Tuning a minibinder against a diguanylate cyclase

The starting design was a helical minibinder of 72 residues, modelled with its first two helices lying against a diguanylate cyclase from Herbaspirillum rubrisubalbicans. All structures and binding effects described here were inferred by computation, and none was observed in an experiment.

Target sequence: MINLINLMKLALQHASRSESALSLVMFDVDFFKKYNDLYGHIQGDYCPQDIARTVRSAQRCHGDLAARYGGEEFVLLLPDTDLAGAHRLAQKVVDDVRALKIPYEGNAAGVVTLSARVASCVPRAGPTREMNRTTPACSTA

Starting binder sequence: SEEELREAIEELRKELEEAEKSGASEAERQLIFAQLRFLAFLVRNNPELRKDIMALAERFPRERSEIEAIFN

Folding the sequences together gives this model.
């Protein structure tokens, strides 16, 4: 968490110079307070650890940042990624967590699920910039 | 954390004030707005921090609706 805001600022500065897209994905564990009420805080610590592992494994390369934002919230910061690419990656993570099949009676799905929100921008540097060459640090999604 | 977000919002407020005093370029102003927009996305449901975000958004009258959309 401590470095997320600093890295976000640096990534925005870089995206502005490169005229490239930058995306941020926020994940929330659905109905997590109720999960803790049903299963206790020890089990409630295990569940986010499994989810955090899944979010980290979605990182494509060194440029992507996965971070735990709170007890049940997770963030991906995705350089060189437009809204469509970020949405595809977010959907993959949501699907992967559902596939873990962590039991949860309080959820209609019967298992733990995530919800995701995506924000994307292309900071504009100006119409005549020539500094947009970028060597990808990671695979395209 | 909430404390880190509060500090980040305050630092951005100071950066905007300095940019306005020094006559910063529109590109510099737009970079500050991009930071504000992502902070708004991170703040989401915290009413105190939403209020601080909206106070800064008033300094960007043409772009403010993008922040309002995040909070709706």
């Amino acid at each position: 968490m401590i470095n997320l805001i600093n890295l976000m600022k640096l990534a925005l500065q870089h995206a502005s110079r490169s005229e490239s897209a930058l995306s941020l994905v926020m994940f929330d564990v659905d109905f997590f307070k109720k999960y803790n009420d049903l299963y206790g805080h020890i089990q409630g610590d295990y569940c986010p650890q499994d989810i955090a592992r899944t979010v980290r494994s979605a990182q494509r390369c060194h440029g992507d940042l996965a971070a735990r934002y709170g007890g049940e919230e997770f963030v991906l910061l995705l350089p060189d990624t437009d809204l469509a690419g970020a949405h595809r990656l977010a959907q993959k993570v949501v699907d992967d967590v559902r596939a873990l099949k962590i039991p949860y009676e309080g959820n209609a799905a019967g298992v733990v699920t995530l919800s995701a929100r995506v924000a994307s921008c292309v900071p504009r540097a100006g119409p005549t910039r020539e500094m947009n060459r970028t060597t990808p640090a990671c695979s395209t999604a | 954390s909430e404390e880190e977000l509060r500090e980040a919002i305050e630092e951005l407020r100071k950066e905007l004030e300095e940019a306005e005093k020094s006559g910063a370029s529109e590109a510099e102003r737009q970079l500050i707005f991009a930071q504000l927009r992502f902070l708004a996305f991170l703040v989401r449901n915290n009413p105190e921090l939403r209020k601080d975000i909206m106070a800064l958004a008033e300094r960007f009258p043409r772009e403010r609706s993008e922040i309002e959309a995040i909070f709706n």

The binder's first helix ran along the target's N-terminal end, where binder E4 touched M1 and I2, binder A8 met I5, and binder E15 formed a salt bridge with K9. The second helix spanned a target helix and the neighbouring strands. From it, L31, Q35 and L39 rested on the target helix, F38 sat between helix and strands, R37 and F41 faced the strands, and L42 reached target L24 and Y69. Just beyond, binder R44 paired with target D28 while lying near the like charge of target R117.

Each candidate carried one change and was compared with the baseline, the best design up to that point.

The first candidate changed E to R at position 15 and was predicted to impair binding. The glutamate had paired with target K9, and with arginine the model found no reliable placement for the binder. Turning an attraction into a meeting of two positive charges was the likely cause, and the change was dropped.

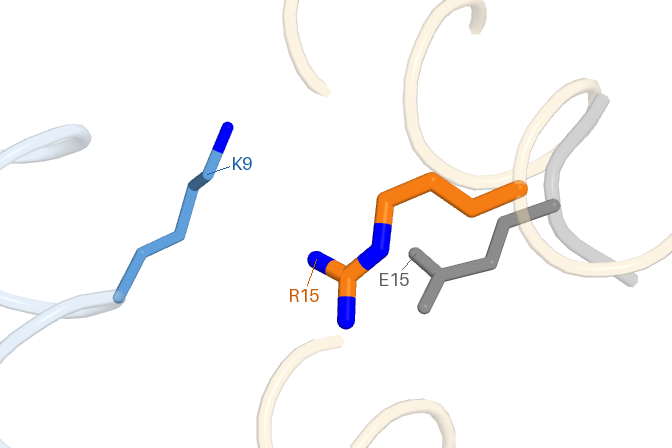
E to R at position 15 beside target K9, with the old side chain gray, the new one orange and target residues blue, as in all the close-ups. Only one of the repeated predictions is pictured each time, with dashes for its possible hydrogen bonds; only those that persist from model to model count as bonds in the text.

Changing L to K at position 39 left predicted binding about the same. The leucine had rested against target M8, whereas the lysine only grazed I5 and M8, and binder L42 picked up a contact with M8. The position seemed to contribute little, and the baseline stood.

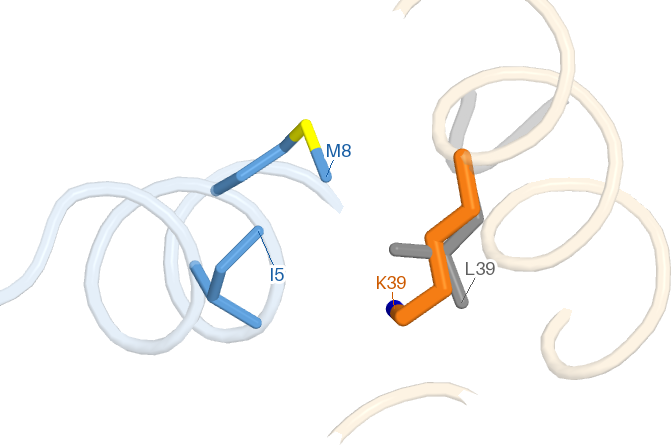
L to K at position 39, with target I5 and M8.

With F changed to I at position 38, the candidate ranked far lower. The phenylalanine had joined M8 and L12 of the target helix to L22, A119 and C121 of the strands, and no convincing complex emerged without it. Isoleucine is also hydrophobic, but its shorter, branched shape probably could not fill the space of a flat ring.

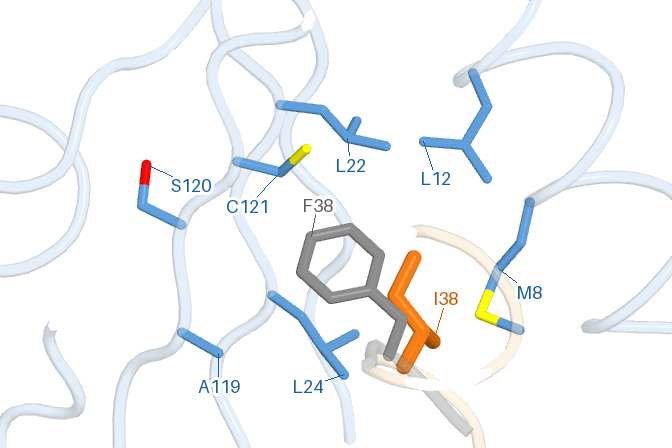
F to I at position 38, with target residues including M8, L12, L22, A119 and C121.

A change from L to W at position 31 was predicted to diminish binding sharply. The leucine had lain against L12 and Q13 on the target helix, while the tryptophan version could not be positioned with confidence. Its bulky double ring may have been too large for that spot.

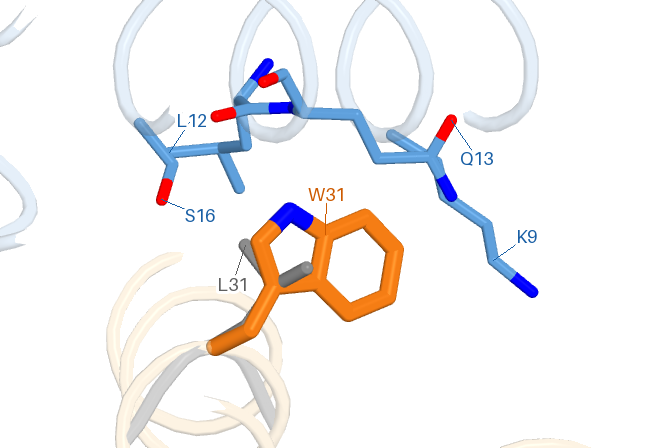
L to W at position 31, overlaid on the baseline's pose, with target K9, L12, Q13 and S16.

Next came F to S at position 38, which made binding far less likely, by the model. The binder again lacked a dependable pose. A small, polar serine would presumably leave the hydrophobic hollow between the target's helix and strands mostly empty.

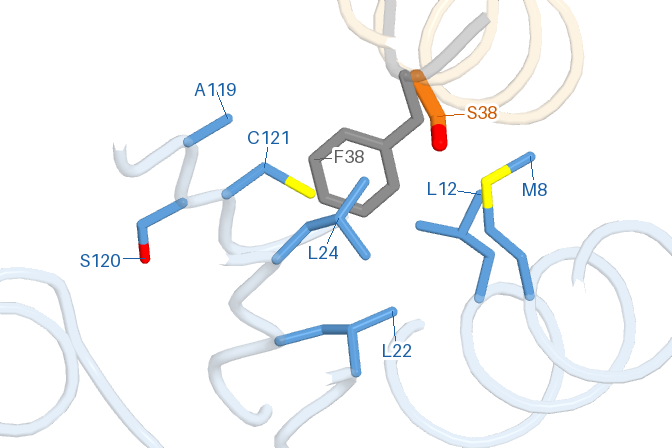
F to S at position 38, overlaid on the baseline's pose, with target residues including M8, L12, L22 and C121.

The candidate with L changed to H at position 31 ranked about level with the baseline. Histidine kept the contacts with target L12 and Q13, although the binder shifted. Binder E11 took over from E15 as the salt-bridge partner of target K9, and binder Q35 lost touch with that lysine. A smaller, polar ring thus seemed to fit where tryptophan had not, but with no gain it was not kept.

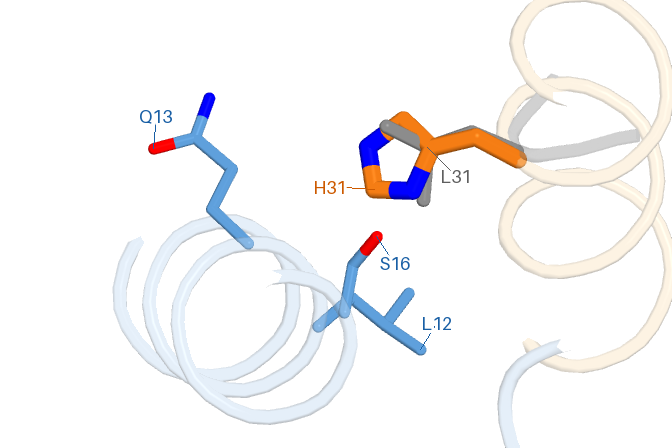
L to H at position 31, with target L12, Q13 and S16.

Changing L to F at position 39 made little difference to predicted binding. The ring kept the contact with target M8 and added one with I5. Since lysine, leucine and phenylalanine all fared alike, extra packing here appeared to count for little, and leucine stayed.

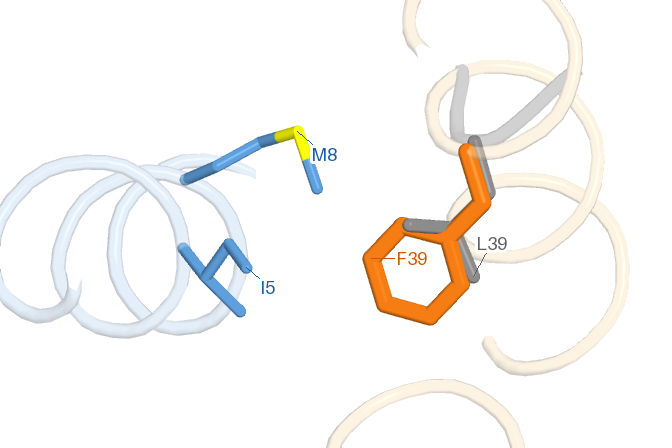
L to F at position 39, with target I5 and M8.

A change from F to W at position 38 was predicted to impair binding. The binder's placement became uncertain, so no new contacts could be trusted. The setback was smaller than with isoleucine or serine, suggesting that an aromatic ring partly suited the hollow but that this one was oversized.

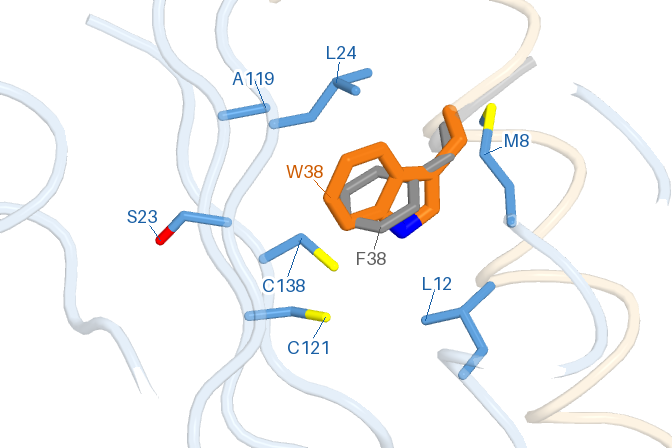
F to W at position 38, with target residues including M8, L12, L24, A119 and C121.

When F was changed to D at position 38, the candidate ranked far lower and had no well-defined pose. Aspartate would give up the ring's packing and bring a charge among target M8, L12 and L22. Shedding water around a charge is costly when no partner compensates, which probably added to the loss.

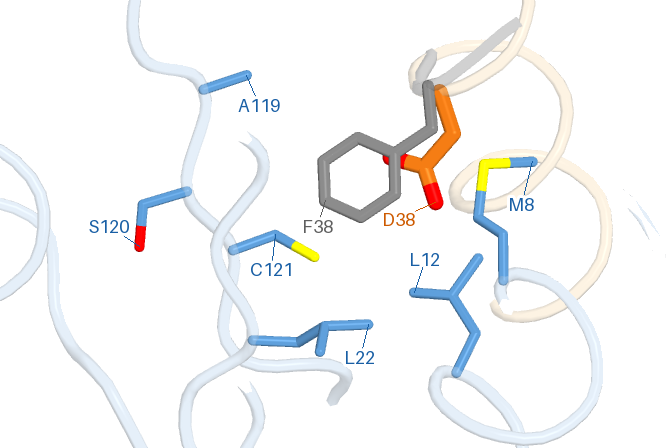
F to D at position 38, overlaid on the baseline's pose, with target residues including M8, L12, L22 and C121.

Changing F to L at position 41 left the binder about as likely to bind, by the model. Leucine still touched target L24, M26 and R117, but lost V118, A119 and the backbone hydrogen bond to R117. A new hydrogen bond from binder N45 to target E73 may have offset those losses. The baseline kept its phenylalanine.

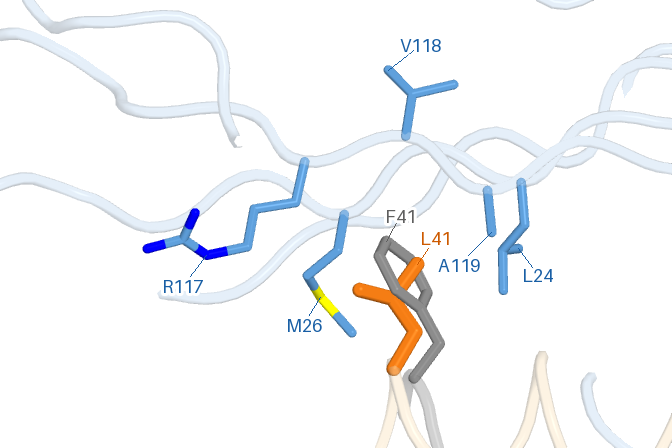
F to L at position 41, with target L24, M26, R117, V118 and A119.

The change from E to M at position 4 was predicted to improve binding. The glutamate had lain against target M1 and I2; the binder now shifted, and the methionine settled on I5 and Y69. All these neighbours offer hydrophobic surface, which plausibly suited a flexible, nonpolar side chain better than a charged one. This candidate became the baseline.

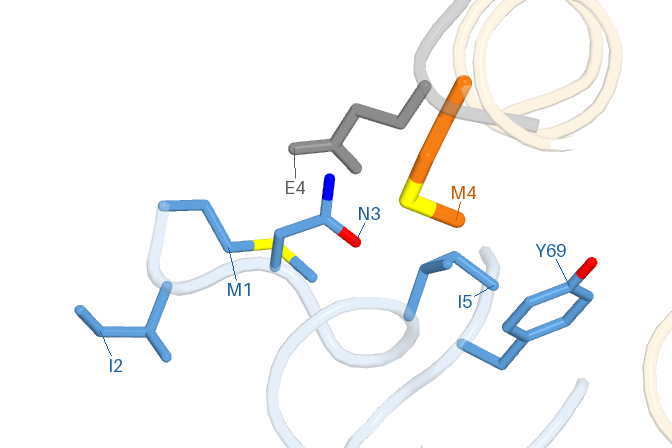
E to M at position 4, with target M1, I2, N3, I5 and Y69.

On that background, L to F at position 42 ranked lower. The leucine had touched target L24 and Y69, while the ring met L4, I5, M8, M26, Y69 and V75. Elsewhere, binder L5 reached target I5 and binder L31 reached S16, but binder M4 lost I5 and Y69, and binder A8 lost I5. The larger side chain may have won its contacts by displacing the first helix, and it was discarded.

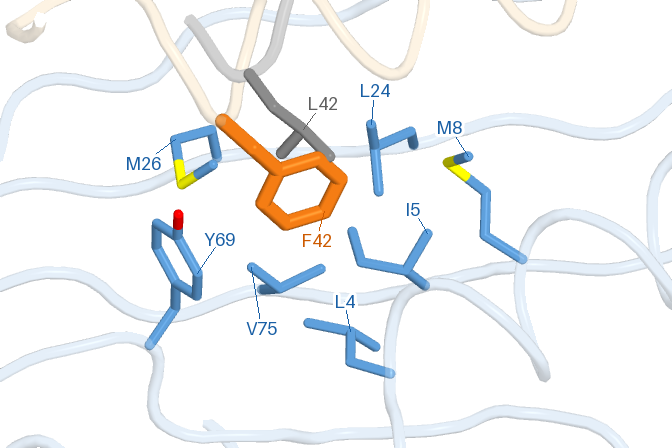
L to F at position 42, with target L4, I5, M8, L24, M26, Y69 and V75.

Changing R to F at position 37 was predicted to boost binding greatly. The arginine had made a hydrogen bond to the backbone of target S120, whereas the phenylalanine lay across A119, C121, C138, S139 and T140 on the strands. Covering this uncharged patch with a ring was probably worth more than the lost bond. The pose also shifted: binder F33 reached target C138, binder L5 met I5, and binder M4 moved from I5 and Y69 to I2. The new baseline carried both M4 and F37.

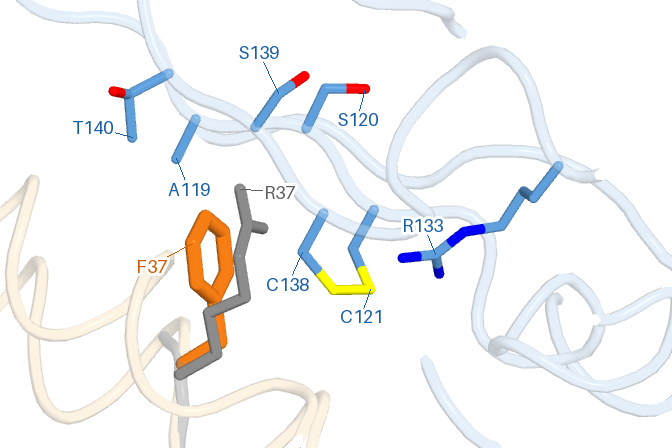
R to F at position 37, with target residues including A119, S120, C121, C138, S139 and T140.

A change from S to H at position 1 had no clear effect on predicted binding. The serine at the binder's tip had only brushed target M1. Histidine rested on M1 and Y69 and made a hydrogen bond to the Y69 backbone, but binder L5 lost target I5 and binder L42 lost M8. The gains and losses may have cancelled, and serine was retained.

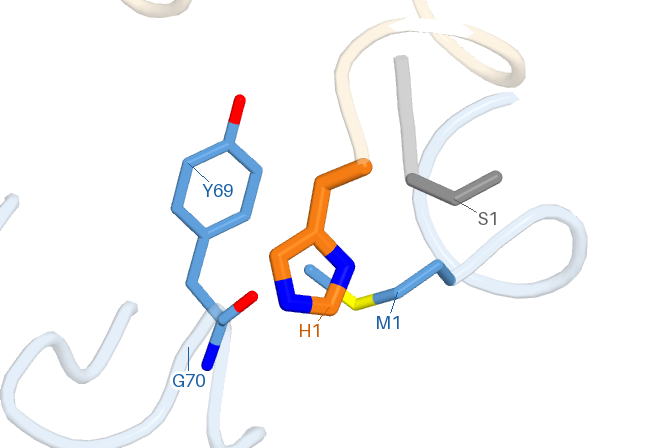
S to H at position 1, with target M1, Y69 and G70.

The change from L to F at position 42, now made alongside F37, was predicted to diminish binding. The ring kept the leucine's contacts with target M8, L24 and Y69 and added L4, I5 and M26, but the backbone hydrogen bond to Y69 disappeared. Binder L39 gained target I5, while binder A8 lost it, as in the earlier attempt. That repeated loss suggested that the ring crowded the first helix, so leucine stayed.

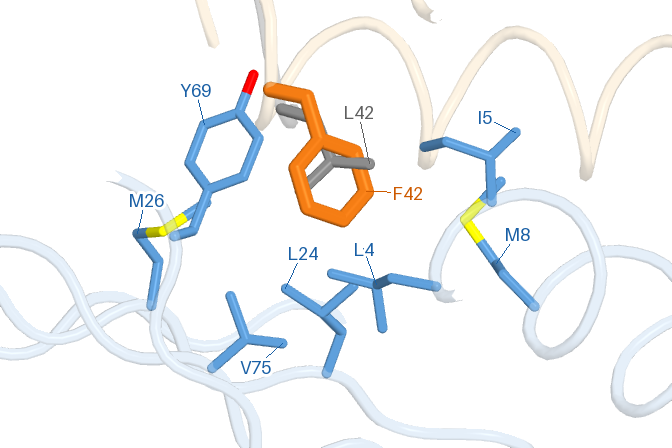
L to F at position 42, with target L4, I5, M8, L24, M26, Y69 and V75.

Changing M back to E at position 4 made the candidate less likely to bind, by the model. Both side chains touched target M1 and I2, so the contacts alone did not explain the difference. The result agreed with a preference for a nonpolar residue there and indicated that methionine still helped once F37 was present.

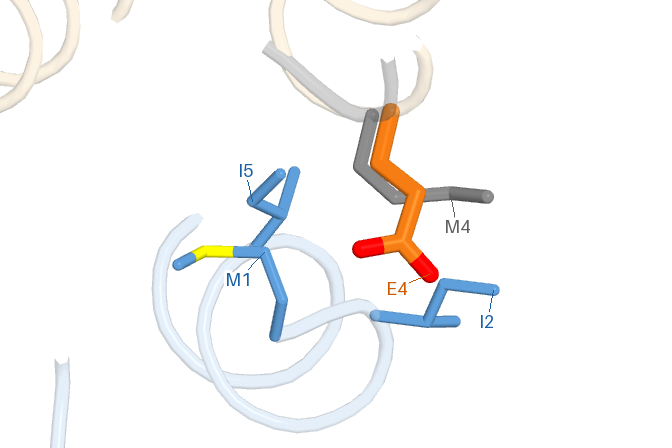
M to E at position 4, with target M1, I2 and I5.

The best design overall therefore carried two changes, E to M at position 4 and R to F at position 37. It ranked far higher than the starting design, and its interface was modelled with confidence.

Final binder sequence: SEEMLREAIEELRKELEEAEKSGASEAERQLIFAQLFFLAFLVRNNPELRKDIMALAERFPRERSEIEAIFN

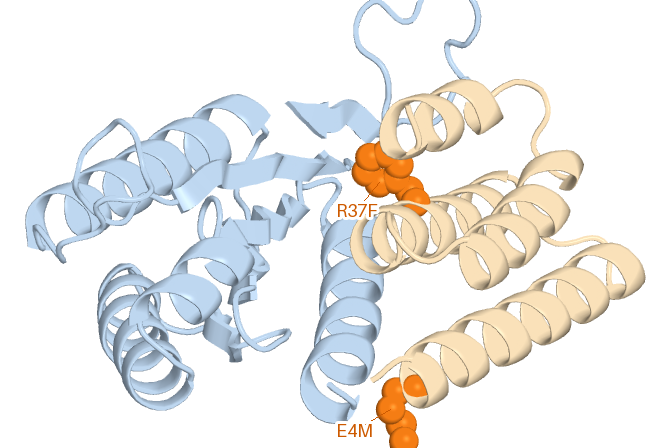
The whole final complex, with the target pale blue, the binder pale orange and the side chains that differ from the start as orange spheres.

For this target, the predictions favored a hydrophobic centre on the binder's second helix. They favored phenylalanine at position 38, between the target's helix and strands, and another at position 37, covering the strands around target C121 and C138. Beside these, position 41 accepted phenylalanine or leucine, and position 42 did better with leucine. On the first helix, they favored nonpolar methionine at position 4 and an acidic side chain within reach of target K9.

The changes to avoid, by the model, were smaller, larger or charged replacements at position 38, tryptophan at 31, phenylalanine at 42 and a positive charge at 15. Positions 1 and 39 tolerated the changes tried, but added contacts there brought no predicted gain.